Side-chain changes in a nanobody against LptC

The target was LptC from Betaproteobacteria, a periplasmic component of the machinery that exports lipopolysaccharide.

Target sequence: MKKLVWLAALVVLFYGHSRWMLSESRVLPWIEKHEQAVFEQKEGVCNHFTWDTKVSVRANHAKGEWQLDGDKAYMCDYIRAANATVRLLKPQIHTDTELVSLQRSGFPWMSAEVKVQQTTRFELPGRPTLTETGETTYVLRRTVKGMQIAEMTTRSEGNFPR

Starting nanobody: QLQLQESGPGLVKPSETLSLTCTVSGGSVSSEYYIWGWIRQPPGKGLEWIGHIFDGELTDYNPSLENRVTISVDTSKNQFSLKLSSVTAADTAVYYCAREEVSPRFLFFREVRGQGTLVTVSS

Backbone model:
Amino acid sequence: MKKLVWLAALVVLFYGHSRWMLSESRVLPWIEKHEQAVFEQKEGVCNHFTWDTKVSVRANHAKGEWQLDGDKAYMCDYIRAANATVRLLKPQIHTDTELVSLQRSGFPWMSAEVKVQQTTRFELPGRPTLTETGETTYVLRRTVKGMQIAEMTTRSEGNFPR
Amino acid sequence: QLQLQESGPGLVKPSETLSLTCTVSGGSVSSEYYIWGWIRQPPGKGLEWIGHIFDGELTDYNPSLENRVTISVDTSKNQFSLKLSSVTAADTAVYYCAREEVSPRFLFFREVRGQGTLVTVSS
Repeated sequence: MKKLVWLAALVVLFYGHSRWMLSESRVLPWIEKHEQAVFEQKEGVCNHFTWDTKVSVRANHAKGEWQLDGDKAYMCDYIRAANATVRLLKPQIHTDTELVSLQRSGFPWMSAEVKVQQTTRFELPGRPTLTETGETTYVLRRTVKGMQIAEMTTRSEGNFPR
Repeated sequence: QLQLQESGPGLVKPSETLSLTCTVSGGSVSSEYYIWGWIRQPPGKGLEWIGHIFDGELTDYNPSLENRVTISVDTSKNQFSLKLSSVTAADTAVYYCAREEVSPRFLFFREVRGQGTLVTVSS
């Protein structure tokens, strides 16, 4: 009797802690820090992806639609390749992120589906600002390595020059 | 539709300068927010980034090549070019020109690449 009540209390505390670790106040700063690490080309950013990561991007530009479907290896190579662009242009990049929805599920390994609306501004001296606005859905999974991206889906559009 | 075509001598003697031109059709080399570059693939090896140019002015070159490489733009002919000085047999490769589009969120995407041209360095 007492052991069963004590075990139930521990499960409830563990569940509550797990849900809190995937709350808005934890996931939004994590997403922002992840994206900043990509823009700054920090080492170890590839560890932010699960081994089975799936990525889907649909970006609508004046010149047509660009699409990408990839896994962890593809995303890691892509981020690495972006180093040349960042080094050449040295852009100022600012992203405003607003939560649209947050759905948490699973036990004991909890996941969060996080939908955000984002506006990214890309600035170079003496050039018009580029703006890309879109919705990104992240599936975040808590693992022994910390928070990781299991899925990322983006649909966006922008005011790219002709 | 955008097309890129490499041109230049297929054979270059050691110690001379390799010179290639990329002709752009279906678009303008002066278009904003595009990056124009050169890549090569030595026989049996992977792709090697040579360098790129933005807005006809900003250049960045592979550090292993930077003292021998020049990339420039000729807007009147809608072309950009590569000069690689003091070549050796190690510079034998298929050379490609390429365009990348700058993206605010993804930094770059949609590489468009030419067909490639083999340049052999041989006596």

The site spanned helices, strands and loops, mixing nonpolar target residues such as W66, L88 and F122 with charged ones such as R87, R127 and E132. Numbering is sequential along each chain and follows no antibody scheme. Every structure and outcome here reflects how a predictive model saw the interface, and none was measured in a laboratory. Each trial altered the incumbent, the best design up to that point.

1. D60W replaced a CDR2 aspartate that formed a salt bridge with target R87 and rested against L88. The variant was far less likely to bind, by the model, and the starting design remained the incumbent. No reliable pose emerged, but losing the charge pair and adding a bulky ring were both plausible causes.

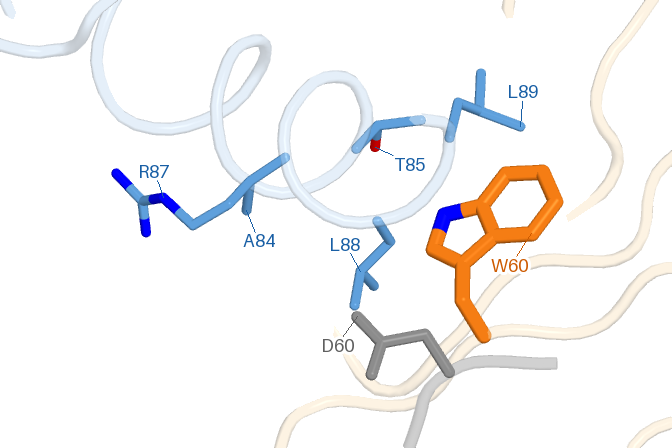
D60W near target A84, R87 and L88, with the old side chain gray, the new one orange and target residues blue. These views use one predicted model apiece and draw its polar contacts as dashes; some don't hold up in repeat predictions, and the text doesn't count them.

2. S103T+L107Y altered CDR3, where S103 hydrogen-bonded to target E132 and L107 lay against target F39, A82 and V86. The pair was predicted to weaken binding and was dropped. T103 traded its hydrogen bond for contact with target F160, while Y107 moved to target V38, M75, Y78 and M152 and hydrogen-bonded to Y138. The binder's F106 lost target V57, W66 and T154, suggesting that the new contacts came at the cost of a displaced loop.

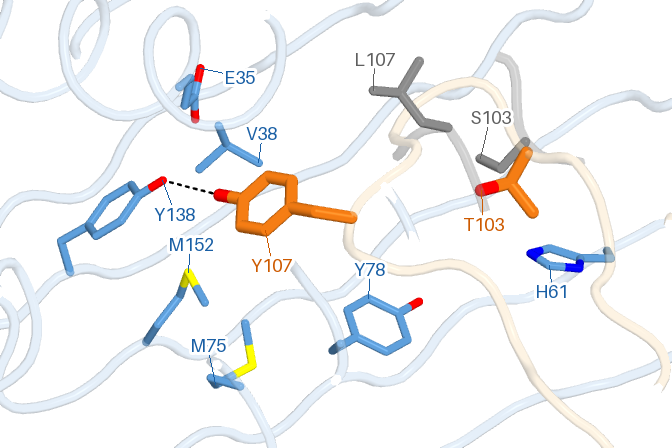
S103T+L107Y near target V38, M75, Y78 and Y138, with the old binder laid onto the new pose.

3. F54E+F109I changed two phenylalanines: F54 in CDR2 touched target L88, L89 and L124, and F109 in CDR3 touched target H61 and W66. The result was a far poorer predicted binder and was discarded. The model could not place it confidently. A charge among leucines was probably costly, though losing the ring at 109 could also have mattered.

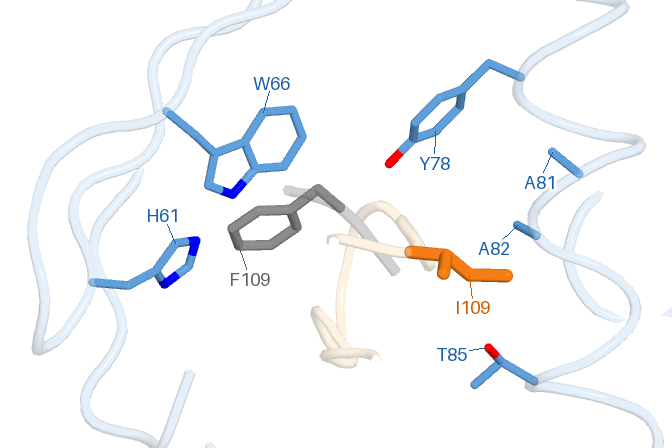
F109I with target H61, W66 and Y78.

4. F106L changed a CDR3 residue that sat against target V57, W66, Y78 and T154, with a backbone hydrogen bond to Y78. This change was expected to hurt greatly, so the incumbent stood. There was no dependable pose to inspect. Since leucine is also nonpolar, the position seemed to need the size or flatness of a ring.

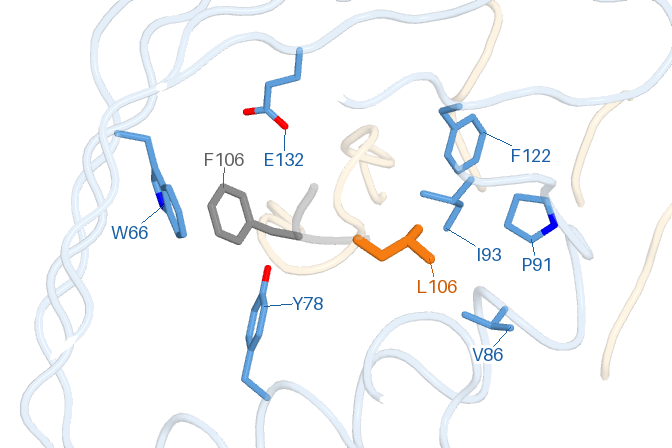
F106L with target W66, Y78 and E132.

5. Y33L+R110G replaced a CDR1 tyrosine that touched target R127, L130 and P161 and hydrogen-bonded to the P128 backbone, along with a CDR3 arginine lying against target W66. The variant was a better predicted binder and became the incumbent. L33 met target F160, and G110 only grazed W66. Elsewhere, binder F54 gained target R127 and binder P104 gained target T131. Smaller side chains may have let the loops settle, but neither change could be credited alone.

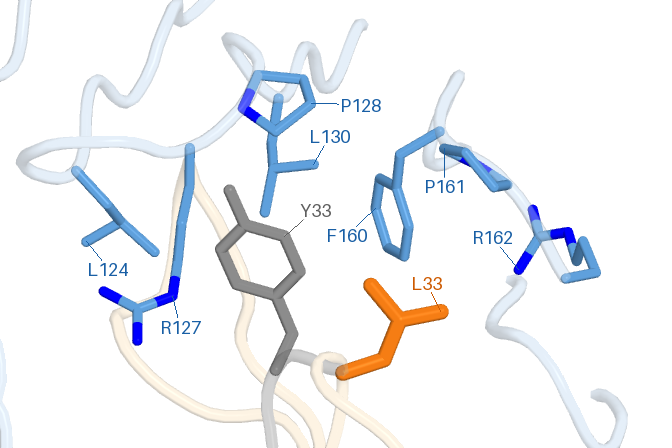
Y33L among target R127, P128, L130 and F160.

6. E100R reversed the charge of a CDR3 residue that only brushed target T85. The change was predicted to strengthen binding and was kept. R100 lay against target A81 and hydrogen-bonded to its backbone and to T85. Arginine's reach and hydrogen-bond donors probably suited this helix, outweighing the contacts that binder H52 lost with target A84 and L88.

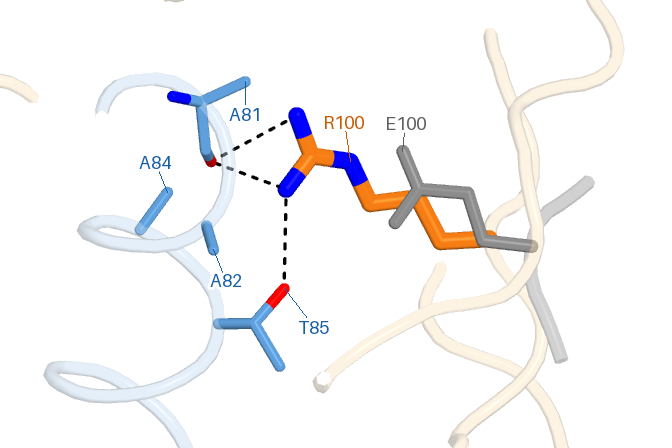
E100R beside target A81 and T85.

7. D55Q+D60R replaced two CDR2 aspartates, salt-bridged to target R127 and R87 respectively. By the model, binding became far less likely, and the pair was rejected. No trustworthy pose was found. Neutralizing one acid and putting a positive charge near R87 probably spoiled the charge match.

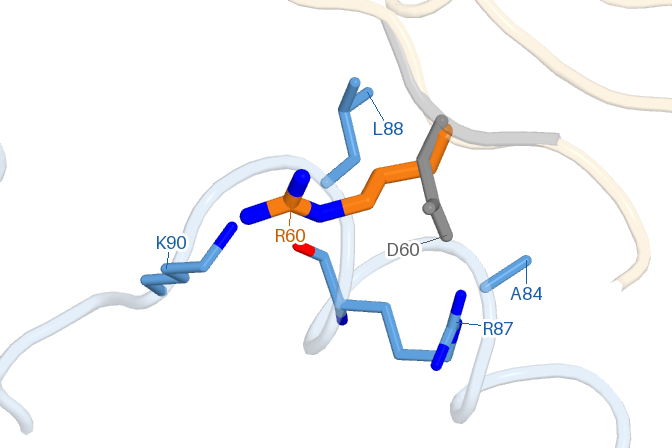
D60R near target R87, L88 and K90, with the variant laid onto the earlier design's pose.

8. T59Y+S103N changed a CDR2 threonine in marginal contact with target L88 and the CDR3 serine bonded to target E132. Predicted binding was about the same, and the incumbent stayed. Y59 remained peripheral and N103 kept the hydrogen bond, which probably explained the tolerance. Binder H52 regained target A84, while binder R105 lost its backbone bond to E132.

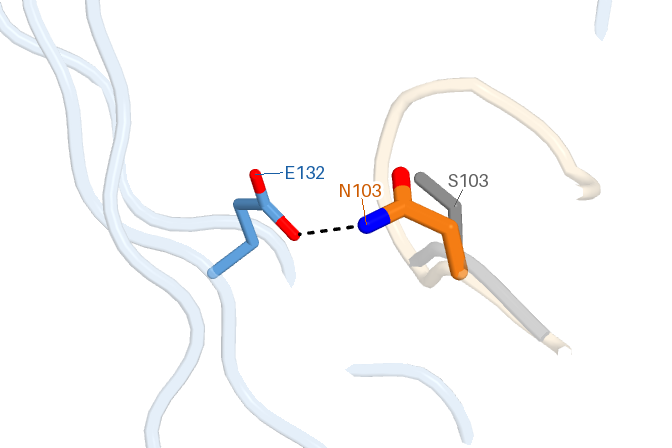
S103N beside target E132.

9. V102I+L107I altered two aliphatic CDR3 residues: V102 touched target L89, F122 and L130, and L107 touched target F39, A82 and V86. Together the changes were expected to help, and both were carried forward. Each isoleucine retained those partners, and I107 added target T85. A closer nonpolar fit was the likely reason, though the share of each change was unknown.

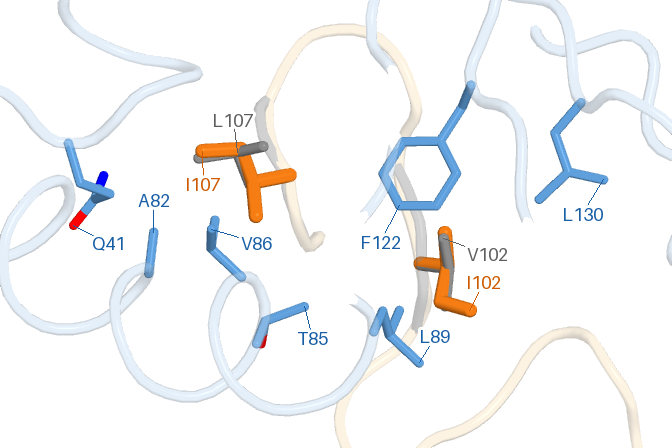
V102I+L107I among target A82, T85, V86, L89, F122 and L130.

10. I53F+R105Y changed a CDR2 isoleucine that scarcely reached target L88, and a CDR3 arginine with a salt bridge to target E35 and hydrogen bonds to Q118 and E132. The pair was predicted to weaken binding sharply and was set aside. F53 made no stable contact. Y105 kept both hydrogen bonds and added one to target T136, but the salt bridge was gone, as was another between binder E57 and target R127. Those losses may have outweighed a new bridge from binder E101 to target R162.

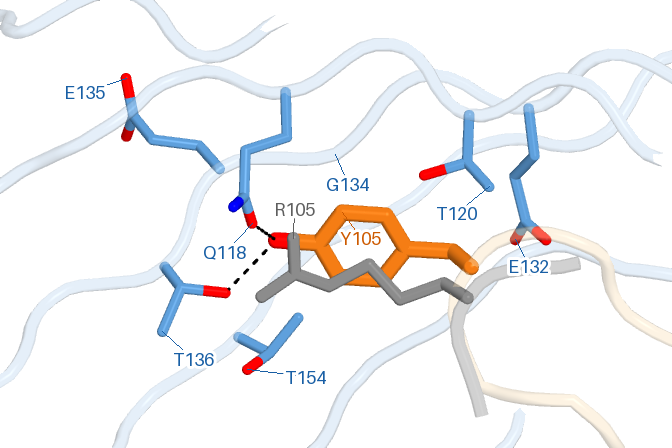
R105Y with target Q118, E132, T136 and T154.

11. L58P+F109Y replaced a CDR2 leucine at the fringe of target L88 and R127, and the CDR3 ring lying against target A59, H61, W66, E132 and F160. A far poorer predicted binder resulted, leaving the incumbent in place. Y109 kept its neighbors and hydrogen-bonded to E132, while P58 had no lasting contact. Binder I35 and F54 both lost target L88, so proline may have distorted CDR2, although the added hydroxyl could not be cleared of blame.

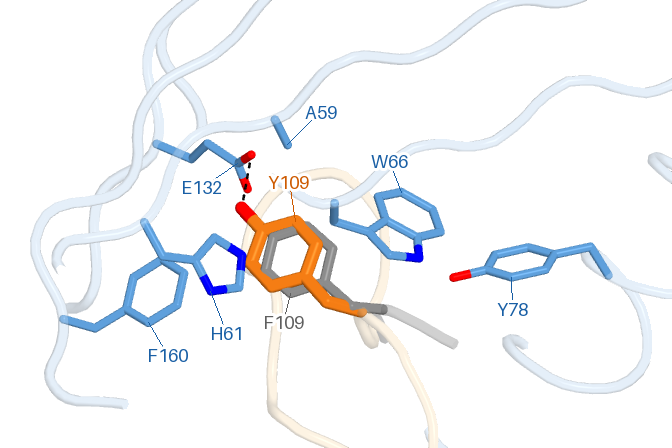
F109Y among target H61, W66, E132 and F160.

12. H52Y+I102F changed a CDR2 histidine that skimmed target A84 and L88, and the CDR3 isoleucine against target L89, F122 and L130. The model rated the variant far less likely to bind, and it was dropped. Y52 hardly engaged, F102 exchanged target L130 for T85, and binder W49 lost target A84. Either larger ring may have disturbed the fit.

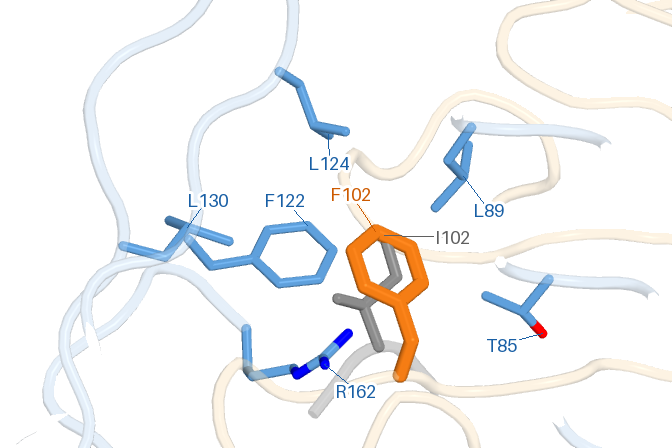
I102F with target T85, L89, F122 and L130.

13. D55W replaced the CDR2 aspartate paired with target R127. It was expected to hurt badly and was not kept. W55 still touched R127 but formed no salt bridge, and binder I35, W49 and D60 lost packing against target L88, A84 and R87 respectively. As in trial 7, the negative charge appeared to matter.

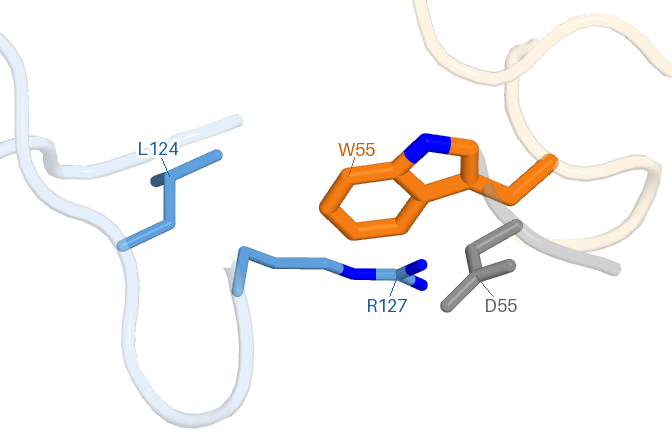
D55W beside target L124 and R127.

14. F106N put a small amide in place of the CDR3 ring contacting target V57, W66 and T154. Binding was predicted to weaken greatly, so the incumbent held. N106 hydrogen-bonded to target E132 and S156 but gave up the ring's contacts. Together with trial 4, this suggested that neither polar bonds nor a smaller nonpolar group could replace aromatic packing.

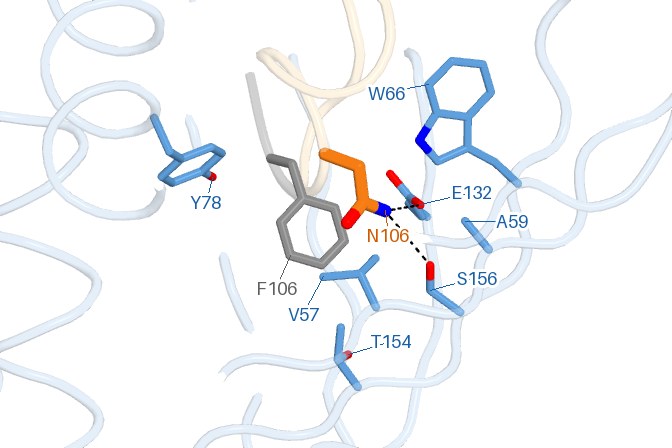
F106N among target V57, W66, E132, T154 and S156.

15. I35L moved the branch point of a CDR1 side chain resting on target T85, L88 and L89. The variant was a much poorer predicted binder and was discarded. L35 kept T85 and L89 but lost L88. Binder L33 and I102 lost target F160 and L130 respectively, and binder E57 lost its bridge to target R127. A small difference in shape seemed to have spread across the interface.

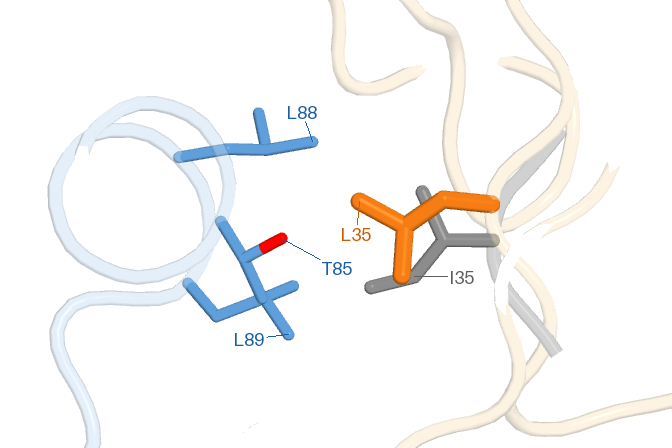
I35L against target T85, L88 and L89.

The best design overall came from trial 9 and carried Y33L+E100R+V102I+L107I+R110G. It was a far better predicted binder than the start, with a confidently modelled interface.

Final nanobody: QLQLQESGPGLVKPSETLSLTCTVSGGSVSSELYIWGWIRQPPGKGLEWIGHIFDGELTDYNPSLENRVTISVDTSKNQFSLKLSSVTAADTAVYYCARREISPRFIFFGEVRGQGTLVTVSS

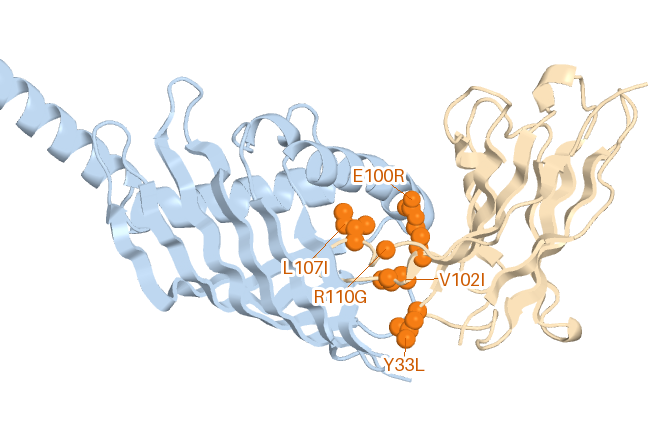
The whole final complex, with the target pale blue, the binder pale orange and side chains that differ from the start as orange spheres.

The predictions favored a binder whose CDR3 supplied a well-fitted nonpolar core: an aromatic F106 against target V57 and W66, and isoleucines at 102 and 107, which were tested as a pair. Binder P104, F108 and F109 completed that core, while I35 and F54 covered target L88 and L89. Around it, the model favored binder acids at 55 and 60 facing target R127 and R87, an arginine at 100 reaching target A81 and T85, and, less certainly, an arginine at 105 facing target E35. Serine or asparagine at 103 could bond to target E132. The changes to avoid, by these predictions, were removing those acids, replacing the ring at 106 with a smaller group, altering the branching at 35, and probably putting rings at 102 or 107. New hydrogen bonds did not rescue variants that gave up core packing or established salt bridges.